Reading a minibinder interface with a Schistosoma Hsp70-interacting protein

The starting design is a 94-residue helical minibinder. Helix 1 lies across a largely hydrophobic surface of the target, helix 2 runs alongside it, and helices 3 and 4 flank a target helix rich in aromatic residues. The target is putative Hsp70-interacting protein isoform 2 from Schistosoma, possibly just one domain of it.

Target: MAQNLQGLLRFAIEHSENAPTEPIDPKDAEWLREALSASTVDLSKQLTDDVHILSSHLSSTEPNLDEMKDIIEDLLTLTEDLDLSNNFLVVGQDVLLKLLFCGPPSLRADALRLLGNITQNNPKAQSLYTDNGVLARLIVLFEEETNVEFLRYLLLAISCITQTYMPGINVFMESNGVNLVLDALVRELRKDKSDKVLRLVSKGAFLVFCVMQELALKELREYIVFFLYIRSINVVAIAKKGYG

Starting design: MSRDDDDDDFLRRFSRSELRANLPRLVDFIETVVEILEEDGDEEGIDRFRDRFLDRIFSRNPSARRIYEAIERLSEEEREEFARDVEEILRERL

Here is the predicted structure of the unmutated complex.
């Protein structure tokens, strides 16, 4: 699957250690070029094949959910590479949208993981999912969704789409994202005060904080940090006094 | 007088308006979380929520960590005075 990647890492370590004092042997340079080319073609084909297999299962009356999950895990590995993520933007849109909104319920969280992977640090992907309405549709899901694991990946995907991308932040604000997220977190915490839900609550609060910080002028961003920090400390201190 | 200048002014007013509306909402949320946990006397849960939230904030803003450590040594009264100073700066500049 990524076997040539380990060879490439070994080559990079062997040839980048300390200042290079020797020119690369033309034979070694050609070998590296050929290995890189073959590895890239194999992985691009692997990604395209994965998409086709998922599409086939989504059209089937009896999909193999375990196989689909394995394929999504393979896509998650492949899309750690930016070039392969961009290939997925070209060939994988129909499959991803079906997994997110029409596919087997058990795979929707995995679809969100994949969406996060392809949008993280990727302005091209961030703009696509902001402009095609997917971001707004995800935000609305906070109104009714109750599965904590799904909510965790929903926060992740929204964070990846909006991080350092102002048009996405604007859609989040215009979609009432602050209230929808925070209200869902309170709703779930009232049901279950377990550590699992507390971690979710912290992640959602952090998403909203990051959006606020990005909306602020750069010189004000530290003041927002201290404002929220001081308020959170004062709130906790008052609560502990009341335990008497 | 360029159109870009007019667009920049609009974006600044929009951002300031959103900050004014939503920073208090986030503070109210933090208070609500603490109140929910306080109902069960879950002091450890309150501390874990605070620590996780702060760890995330300072991982994103590492330059602020030294100031955070100094603030932790302040008395409650001193922290309230510092909070008022921060609020005044935000009020003047937001």
């Amino acid at each position: 699957m990524a076997q040539n990647l380990q060879g490439l890492l070994r080559f990079a370590i062997e040839h980048s250690e300390n200042a290079p004092t020797e020119p690369i042997d033309p034979k070694d340079a050609e070998w590296l070029r050929e290995a890189l080319s073959a590895s890239t073609v194999d992985l691009s084909k692997q990604l395209t094949d994965d998409v086709h297999i998922l599409s086939s299962h989504l059209s089937s009356t009896e999909p193999n959910l375990d196989e689909m999950k394995d394929i999504i895990e393979d896509l998650l590995t492949l899309t750690e590479d930016l070039d392969l993520s961009n290939n997925f933007l070209v060939v994988g849109q129909d499959v991803l949208l079906k997994l997110l909104f029409c596919g087997p319920p058990s795979l929707r969280a995995d679809a969100l993981r994949l969406l996060g992977n392809i949008t993280q640090n990727n302005p091209k992907a961030q703009s696509l999912y902001t402009d095609n309405g997917v971001l707004a549709r995800l935000i609305v899901l906070f109104e009714e969704e109750t599965n904590v694991e799904f909510l965790r990946y929903l926060l992740l995907a929204i964070s990846c789409i909006t991080q350092t991308y102002m048009p996405g932040i604007n859609v989040f604000m215009e979609s009432n994202g602050v209230n929808l997220v925070l209200d869902a977190l309170v709703r779930e915490l009232r049901k279950d005060k377990s550590d699992k839900v507390l971690r979710l609550v912290s992640k959602g609060a952090f998403l909203v904080f990051c959006v606020m910080q990005e909306l602020a002028l750069k010189e004000l961003r530290e003041y927002i940090v201290f404002f929220l920090y001081i308020r959170s400390i004062n709130v906790v201190a008052i609560a502990k006094k009341g335990y008497g | 007088m360029s159109r870009d200048d007019d667009d920049d002014d609009f974006l600044r007013r929009f951002s300031r308006s959103e900050l004014r509306a939503n920073l208090p909402r986030l503070v109210d949320f933090i208070e609500t979380v603490v109140e929910i946990l306080e109902e069960d006397g879950d002091e450890e849960g309150i501390d874990r929520f605070r620590d996780r939230f702060l760890d995330r904030i300072f991982s994103r803003n590492p330059s602020a960590r030294r100031i955070y450590e100094a603030i932790e040594r302040l008395s409650e009264e001193e922290r309230e005075e510092f909070a008022r100073d921060v609020e005044e700066i935000l009020r003047e500049r937001l």

All structures and changes in binding described here are computed, not measured. Each variant is compared with the reference, the best design so far, which is initially the starting design. Mutations are always in the binder, and residues numbered above 94 always belong to the target.

1. Binder R25 hydrogen-bonds to target N179, touches L182 and forms a salt bridge with D183. E72 hydrogen-bonds to Y229, and L94 grazes L220. What do R25F, E72I and L94F do together?

Result: They are predicted to destabilize the complex. F25 merely rests against N179 and I72 has no steady partner, while F94 reaches L220 and I224. The lost polar bonds probably outweigh the added hydrophobic contact.

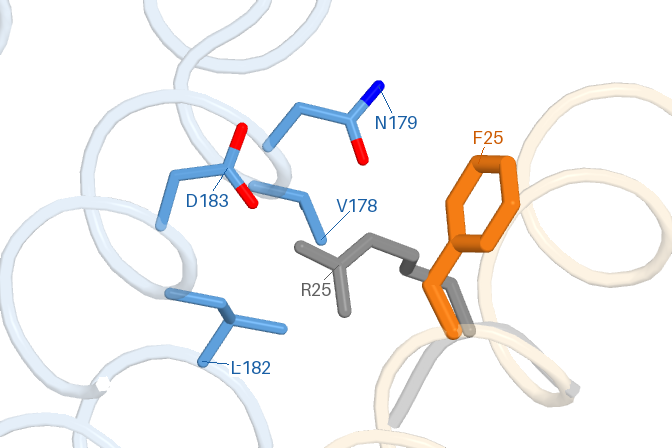
R25F beside target V178, N179, L182 and D183, with the old side chain gray, the new one orange and target residues blue. The close-ups each come from a single predicted structure, whose polar contacts are dashed; the discussion ignores those that don't recur across predictions.

2. Binder D40 forms a salt bridge with target K193. How does the longer acid of D40E fare?

Result: Predicted stability is essentially unchanged, and the reference stays. E40 touches K193 without the salt bridge, suggesting that this pairing contributes little.

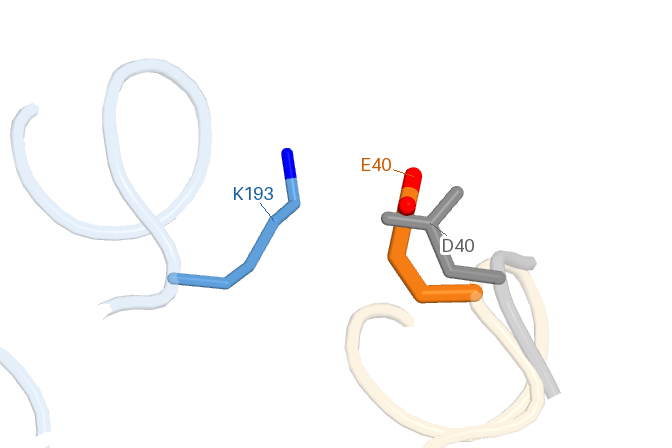
D40E beside target K193.

3. Binder F53 sits against target A205 and F209. What follows when F53Y adds a hydroxyl?

Result: The mutation is predicted to destabilize the complex. Y53 keeps A205 but loses F209. A hydroxyl is costly to bury without a partner, and here it probably shifts the ring within a nonpolar site.

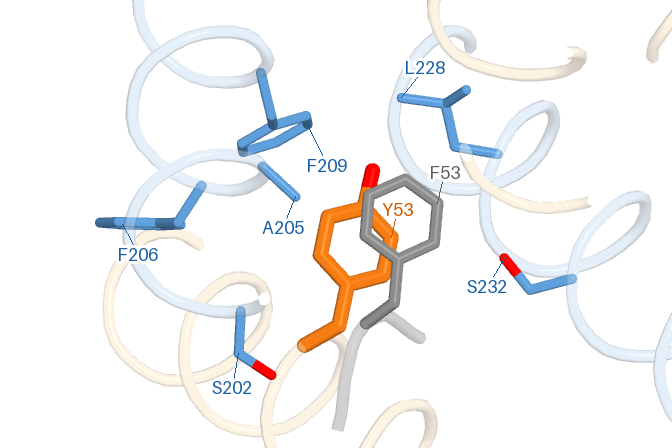
F53Y among target S202, A205, F206, F209, L228 and S232.

4. Binder R93 leans on target L220. What is the effect of R93I?

Result: No appreciable change is predicted, so the reference stands. I93 also contacts L220, which suggests that a hydrocarbon surface suffices here and the charge is dispensable.

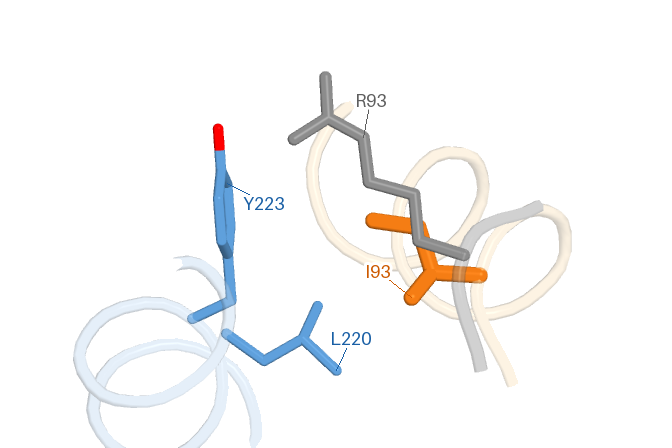
R93I near target L220 and Y223.

5. Binder R48 pairs with target D195, F53 contacts A205 and F209, and F82 touches I230. What happens with R48F, F53L and F82W?

Result: The variant is predicted to be about as stable as the reference and is not kept. F48 lies against D195, L198 and R199; L53 meets A205, F206 and I233; W82 adds F226. Both R48's and R52's salt bridges to D195 disappear, so new packing may simply offset lost charge pairing.

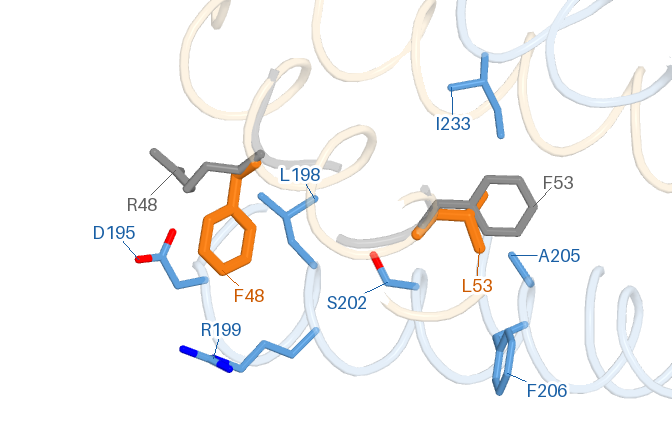
F53L and R48F with target D195, L198, R199, S202, A205, F206 and I233.

6. Binder R50, in helix 2, touches target V236 and lies near the like charge of K240. How does R50P fare?

Result: It is predicted to destabilize the complex severely, and the binder can no longer be placed reliably. Proline lacks the backbone hydrogen that a helix needs, so disruption of helix 2 probably overwhelms any relief from repulsion.

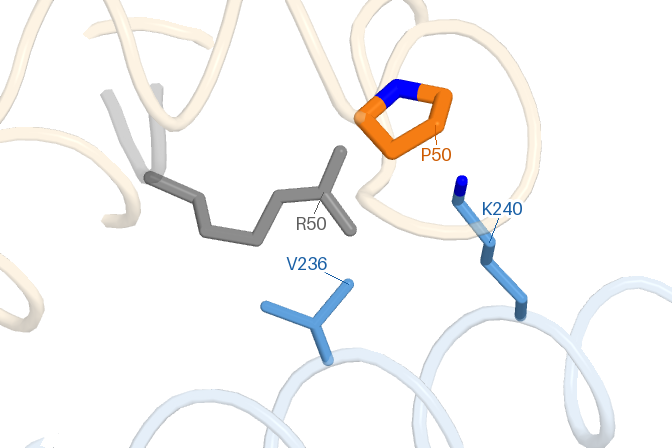
R50P laid onto the earlier design's pose, near target V236 and K240.

7. Binder L19 contacts target M212, L215 and A216. F29 nestles among L182, L185, V186, V201 and A205, and I71 meets F226 and Y229. What do L19I, F29V and I71V do?

Result: Together they are predicted to destabilize the complex. I19 exchanges M212 for I224, V29 retains only L182, and V71 just brushes Y229. The space vacated by the F29 ring is a plausible cause, though no variant tests it alone.

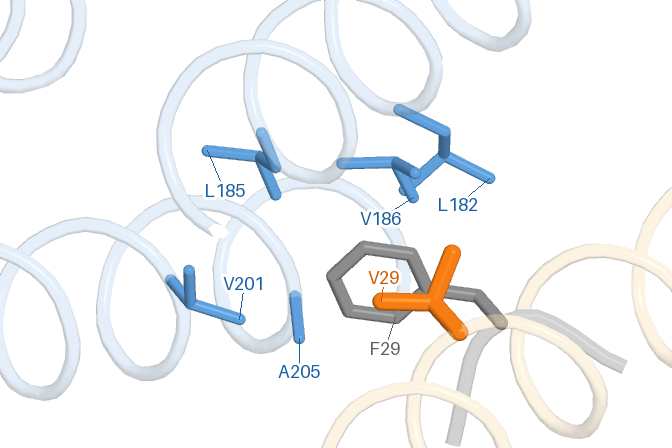
F29V among target L182, L185, V186, V201 and A205.

8. Binder L54 touches target Y229, I57 contacts F209 and V225, and loop residue N61 touches V225 and hydrogen-bonds to Q213. What comes of L54M, I57V and N61T?

Result: The set is predicted to stabilize the complex and becomes the reference. M54 reaches I233, V57 preserves the isoleucine's contacts, and T61 keeps the asparagine's while adding E222. Binder R60 also gains F209, and A64 gains V225. This region may settle more snugly, but no single mutation can be credited.

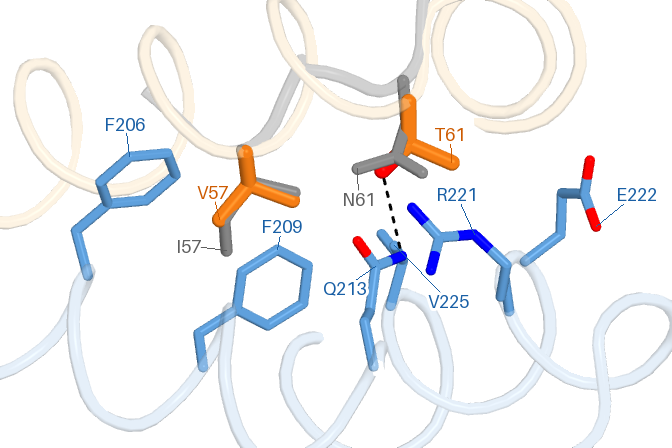
N61T and I57V with target F206, F209, Q213, R221, E222 and V225.

9. Binder R12 grazes target L217, E87 touches F227 and pairs with R231, and I89 rests on Y223. What is the effect of R12I, E87Y and I89W?

Result: This combination is predicted to destabilize the complex. I12 finds no lasting partner, Y87 keeps F227 without the salt bridge, and W89 spreads over target I13, L220 and Y223. Binder V86 loses F226 and F227, so the bulkier residues may displace helix 4.

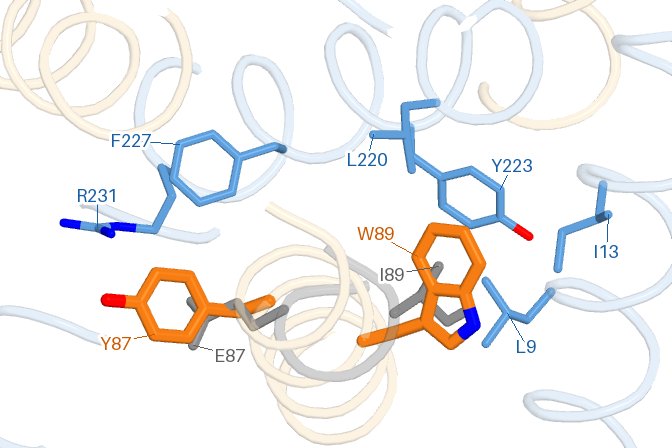
I89W and E87Y with target L9, I13, L220, Y223, F227 and R231, the old binder laid onto the new pose.

10. Binder R52 forms a salt bridge with target D195 but also lies against positively charged R199. What does R52L do?

Result: Predicted stability holds level, and the mutation is not adopted. L52 contacts L198, R199 and S202. Added packing and reduced repulsion plausibly balance the missing salt bridge.

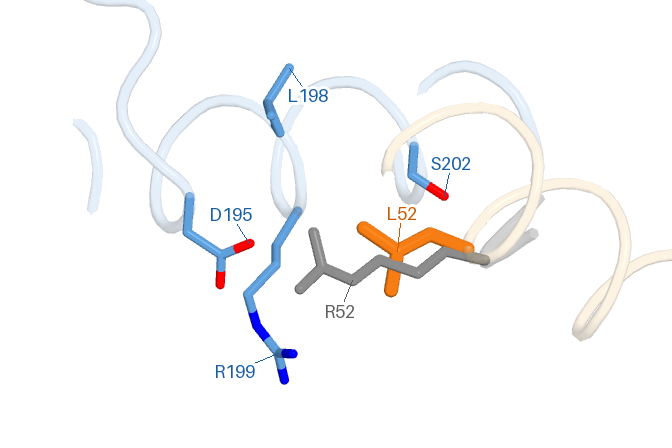
R52L near target D195, L198, R199 and S202.

11. Binder L37 contacts target L198, A64 sits against V225 and F226, and Y68 rests on Y229. How do L37N, A64G and Y68F fare?

Result: They are predicted to destabilize the complex greatly. F68 retains Y229, but N37 and G64 only skim the target, and binder R60 and T61 both lose their hydrogen bonds to Q213. A polar residue at a hydrophobic contact and a helix-loosening glycine could each contribute.

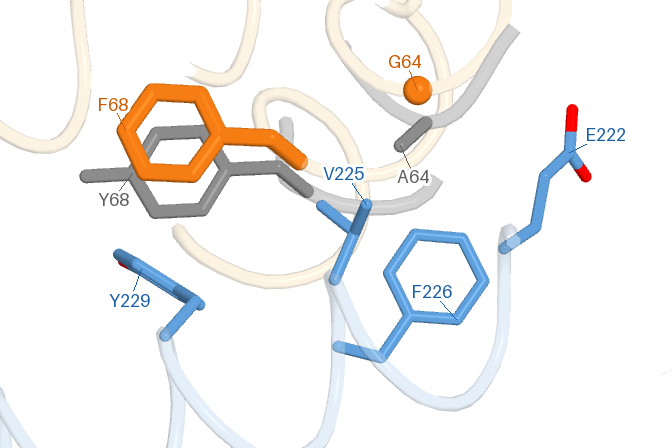
Y68F and A64G with target E222, V225, F226 and Y229.

12. Binder F14 makes only glancing contact with target N170. What follows from F14K?

Result: The prediction scarcely moves, and the reference remains. K14 gains a salt bridge with E174, but at the interface's edge, competition from water probably leaves such a pair worth little.

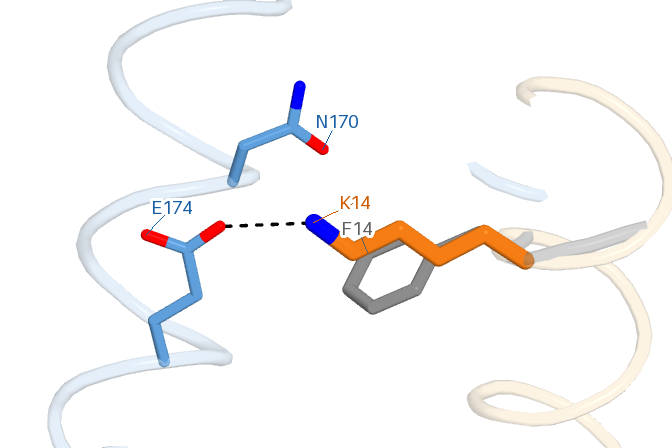
F14K near target N170 and E174.

13. Binder Y68 lies against target Y229. What happens when Y68L replaces its ring with a branched chain?

Result: Y68L is predicted to stabilize the complex and joins the reference. L68 contacts both F226 and Y229, although binder I71 loses F226. Leucine's shape seems to suit the space between these target rings better than tyrosine's.

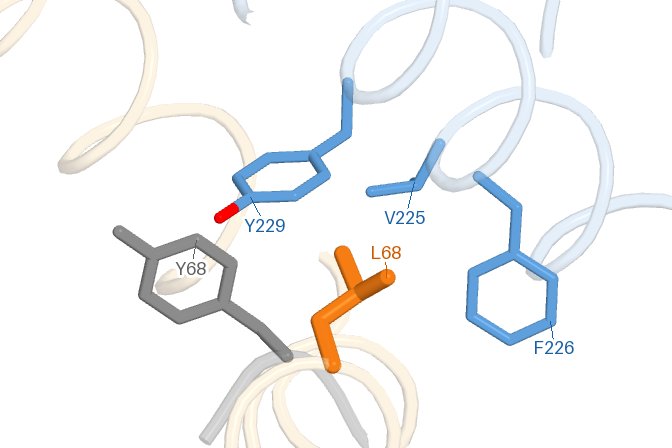
Y68L beside target V225, F226 and Y229.

14. Binder L19 now contacts target M212, A216 and I224. E31 touches V235, and L68 meets F226 and Y229. What do L19F, E31Y and L68I do?

Result: The variant is predicted to destabilize the complex. F19 loses A216, Y31 trades V235 for S232 and a hydrogen bond to R231's backbone, and I68 adds V225. Binder L23 loses I224 and A64 loses F226. With gains and losses mixed, the contacts give no clear explanation.

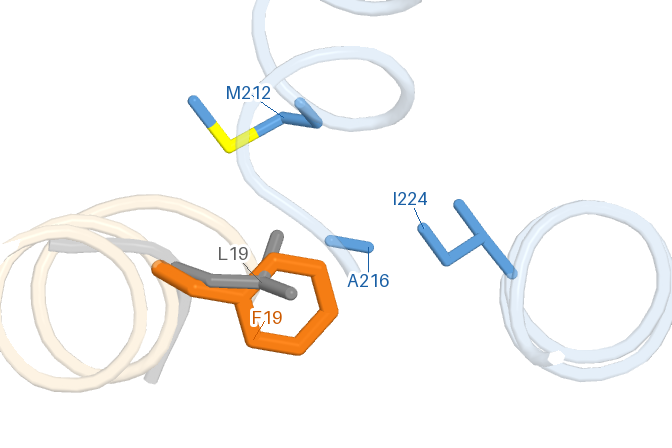
L19F among target M212, A216 and I224.

15. Binder I36 lies along target L189, R190 and K193. R56 touches F206 near the like charge of K203, and E72 hydrogen-bonds to Y229. What comes of I36E, R56D and E72R?

Result: No net change is predicted, and the reference is retained. E36 forms salt bridges with R190 and K193, and D56 forms one with K203, while R72 has no steady contact. The new pairs may be offset by the cost of shedding water or by the lost Y229 bond.

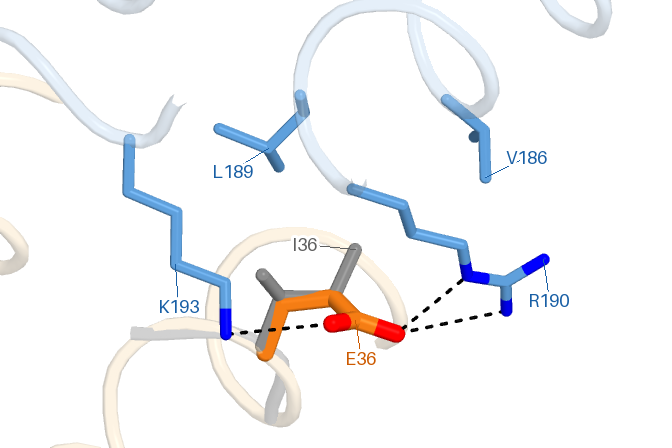
I36E with target V186, L189, R190 and K193.

16. Binder I30 touches target S232, and R56 touches F206. R60 lies over F206, F209 and C210, hydrogen-bonds to Q213 and pairs with E214. How do I30V, R56V and R60Y fare?

Result: The trio is predicted to destabilize the complex. V30 keeps S232 and V56 keeps F206. Y60 preserves the packing and hydrogen-bonds to E214, but the salt bridge and Q213 hydrogen bond are gone. Arginine may serve this mixed site better, though its role is not isolated.

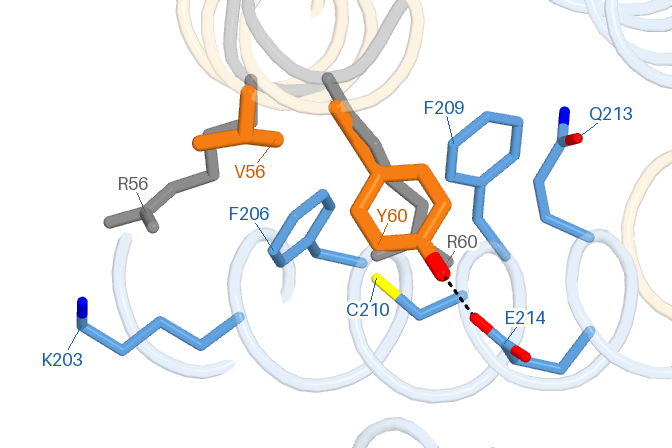
R60Y and R56V with target K203, F206, F209, C210, Q213 and E214.

17. Binder E39 lightly brushes target R190 and K193. What is the effect of E39Y?

Result: The mutation is predicted to be neutral and is not carried forward. Y39 makes no persistent contact, so this position probably lies outside the working interface.

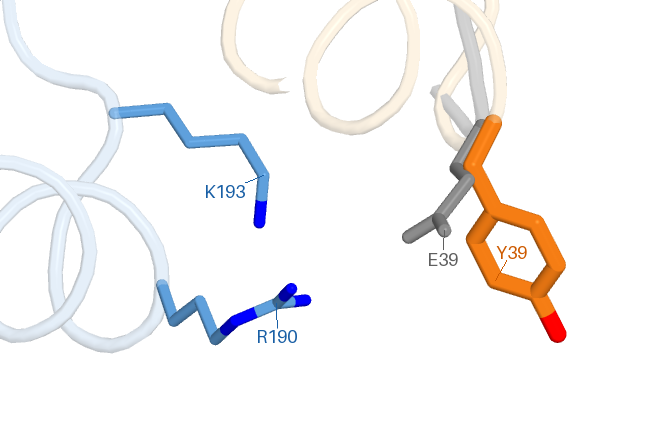
E39Y near target R190 and K193.

18. Binder V86 sits among target Y223, F226, F227 and I230. What does V86W do?

Result: It is predicted to destabilize the complex. W86 keeps F226 and I230 but loses Y223 and F227. Tryptophan is probably too bulky for the hollow that valine fits.

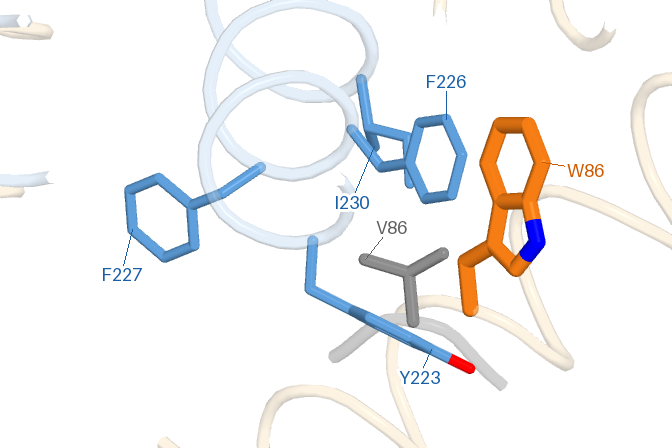
V86W among target Y223, F226, F227 and I230.

The best design overall is variant 13, carrying L54M, I57V, N61T and Y68L. It is predicted, with a confidently modelled interface, to form a more stable complex than the starting design.

Final design: MSRDDDDDDFLRRFSRSELRANLPRLVDFIETVVEILEEDGDEEGIDRFRDRFMDRVFSRTPSARRILEAIERLSEEEREEFARDVEEILRERL

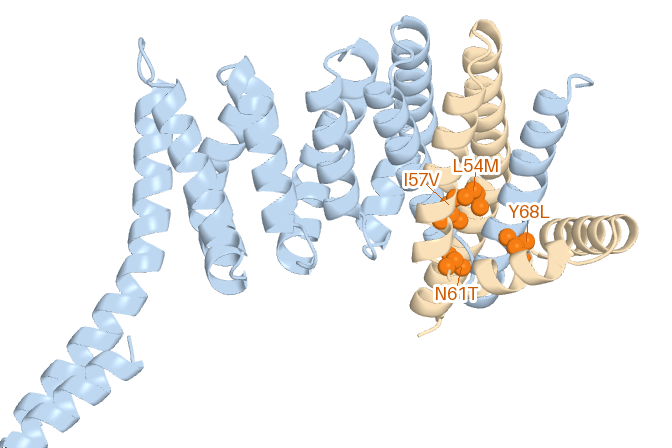
The final complex, with the target pale blue, the binder pale orange and side chains that differ from the start as orange spheres.

For this target, the predictions favor well-fitted hydrophobic side chains over sheer bulk. The target's V225, F226 and Y229 are well served by leucine at binder position 68, with compact V57, T61 and A64 nearby, and the hollow beside F227 suits valine at 86. Position 53 favors a nonpolar side chain near target A205 and F209. Helix 1 supplies hydrophobic contacts through L19, L26, F29 and L37, although L26 is untested and the others change only in combinations.

Among polar contacts, the predictions lean toward keeping binder R25 with target N179 and D183, R60 with Q213 and E214, T61 with Q213, and E87 with R231, again on evidence from combined mutations. New salt bridges from binder positions 14, 36 and 56 bring no net predicted gain, and 39, 40, 52 and 93 tolerate the substitutions tried. The predictions disfavor proline within helix 2, tyrosine at 53 and tryptophan at 86, and more tentatively a small residue at 29, a polar one at 37 and glycine at 64.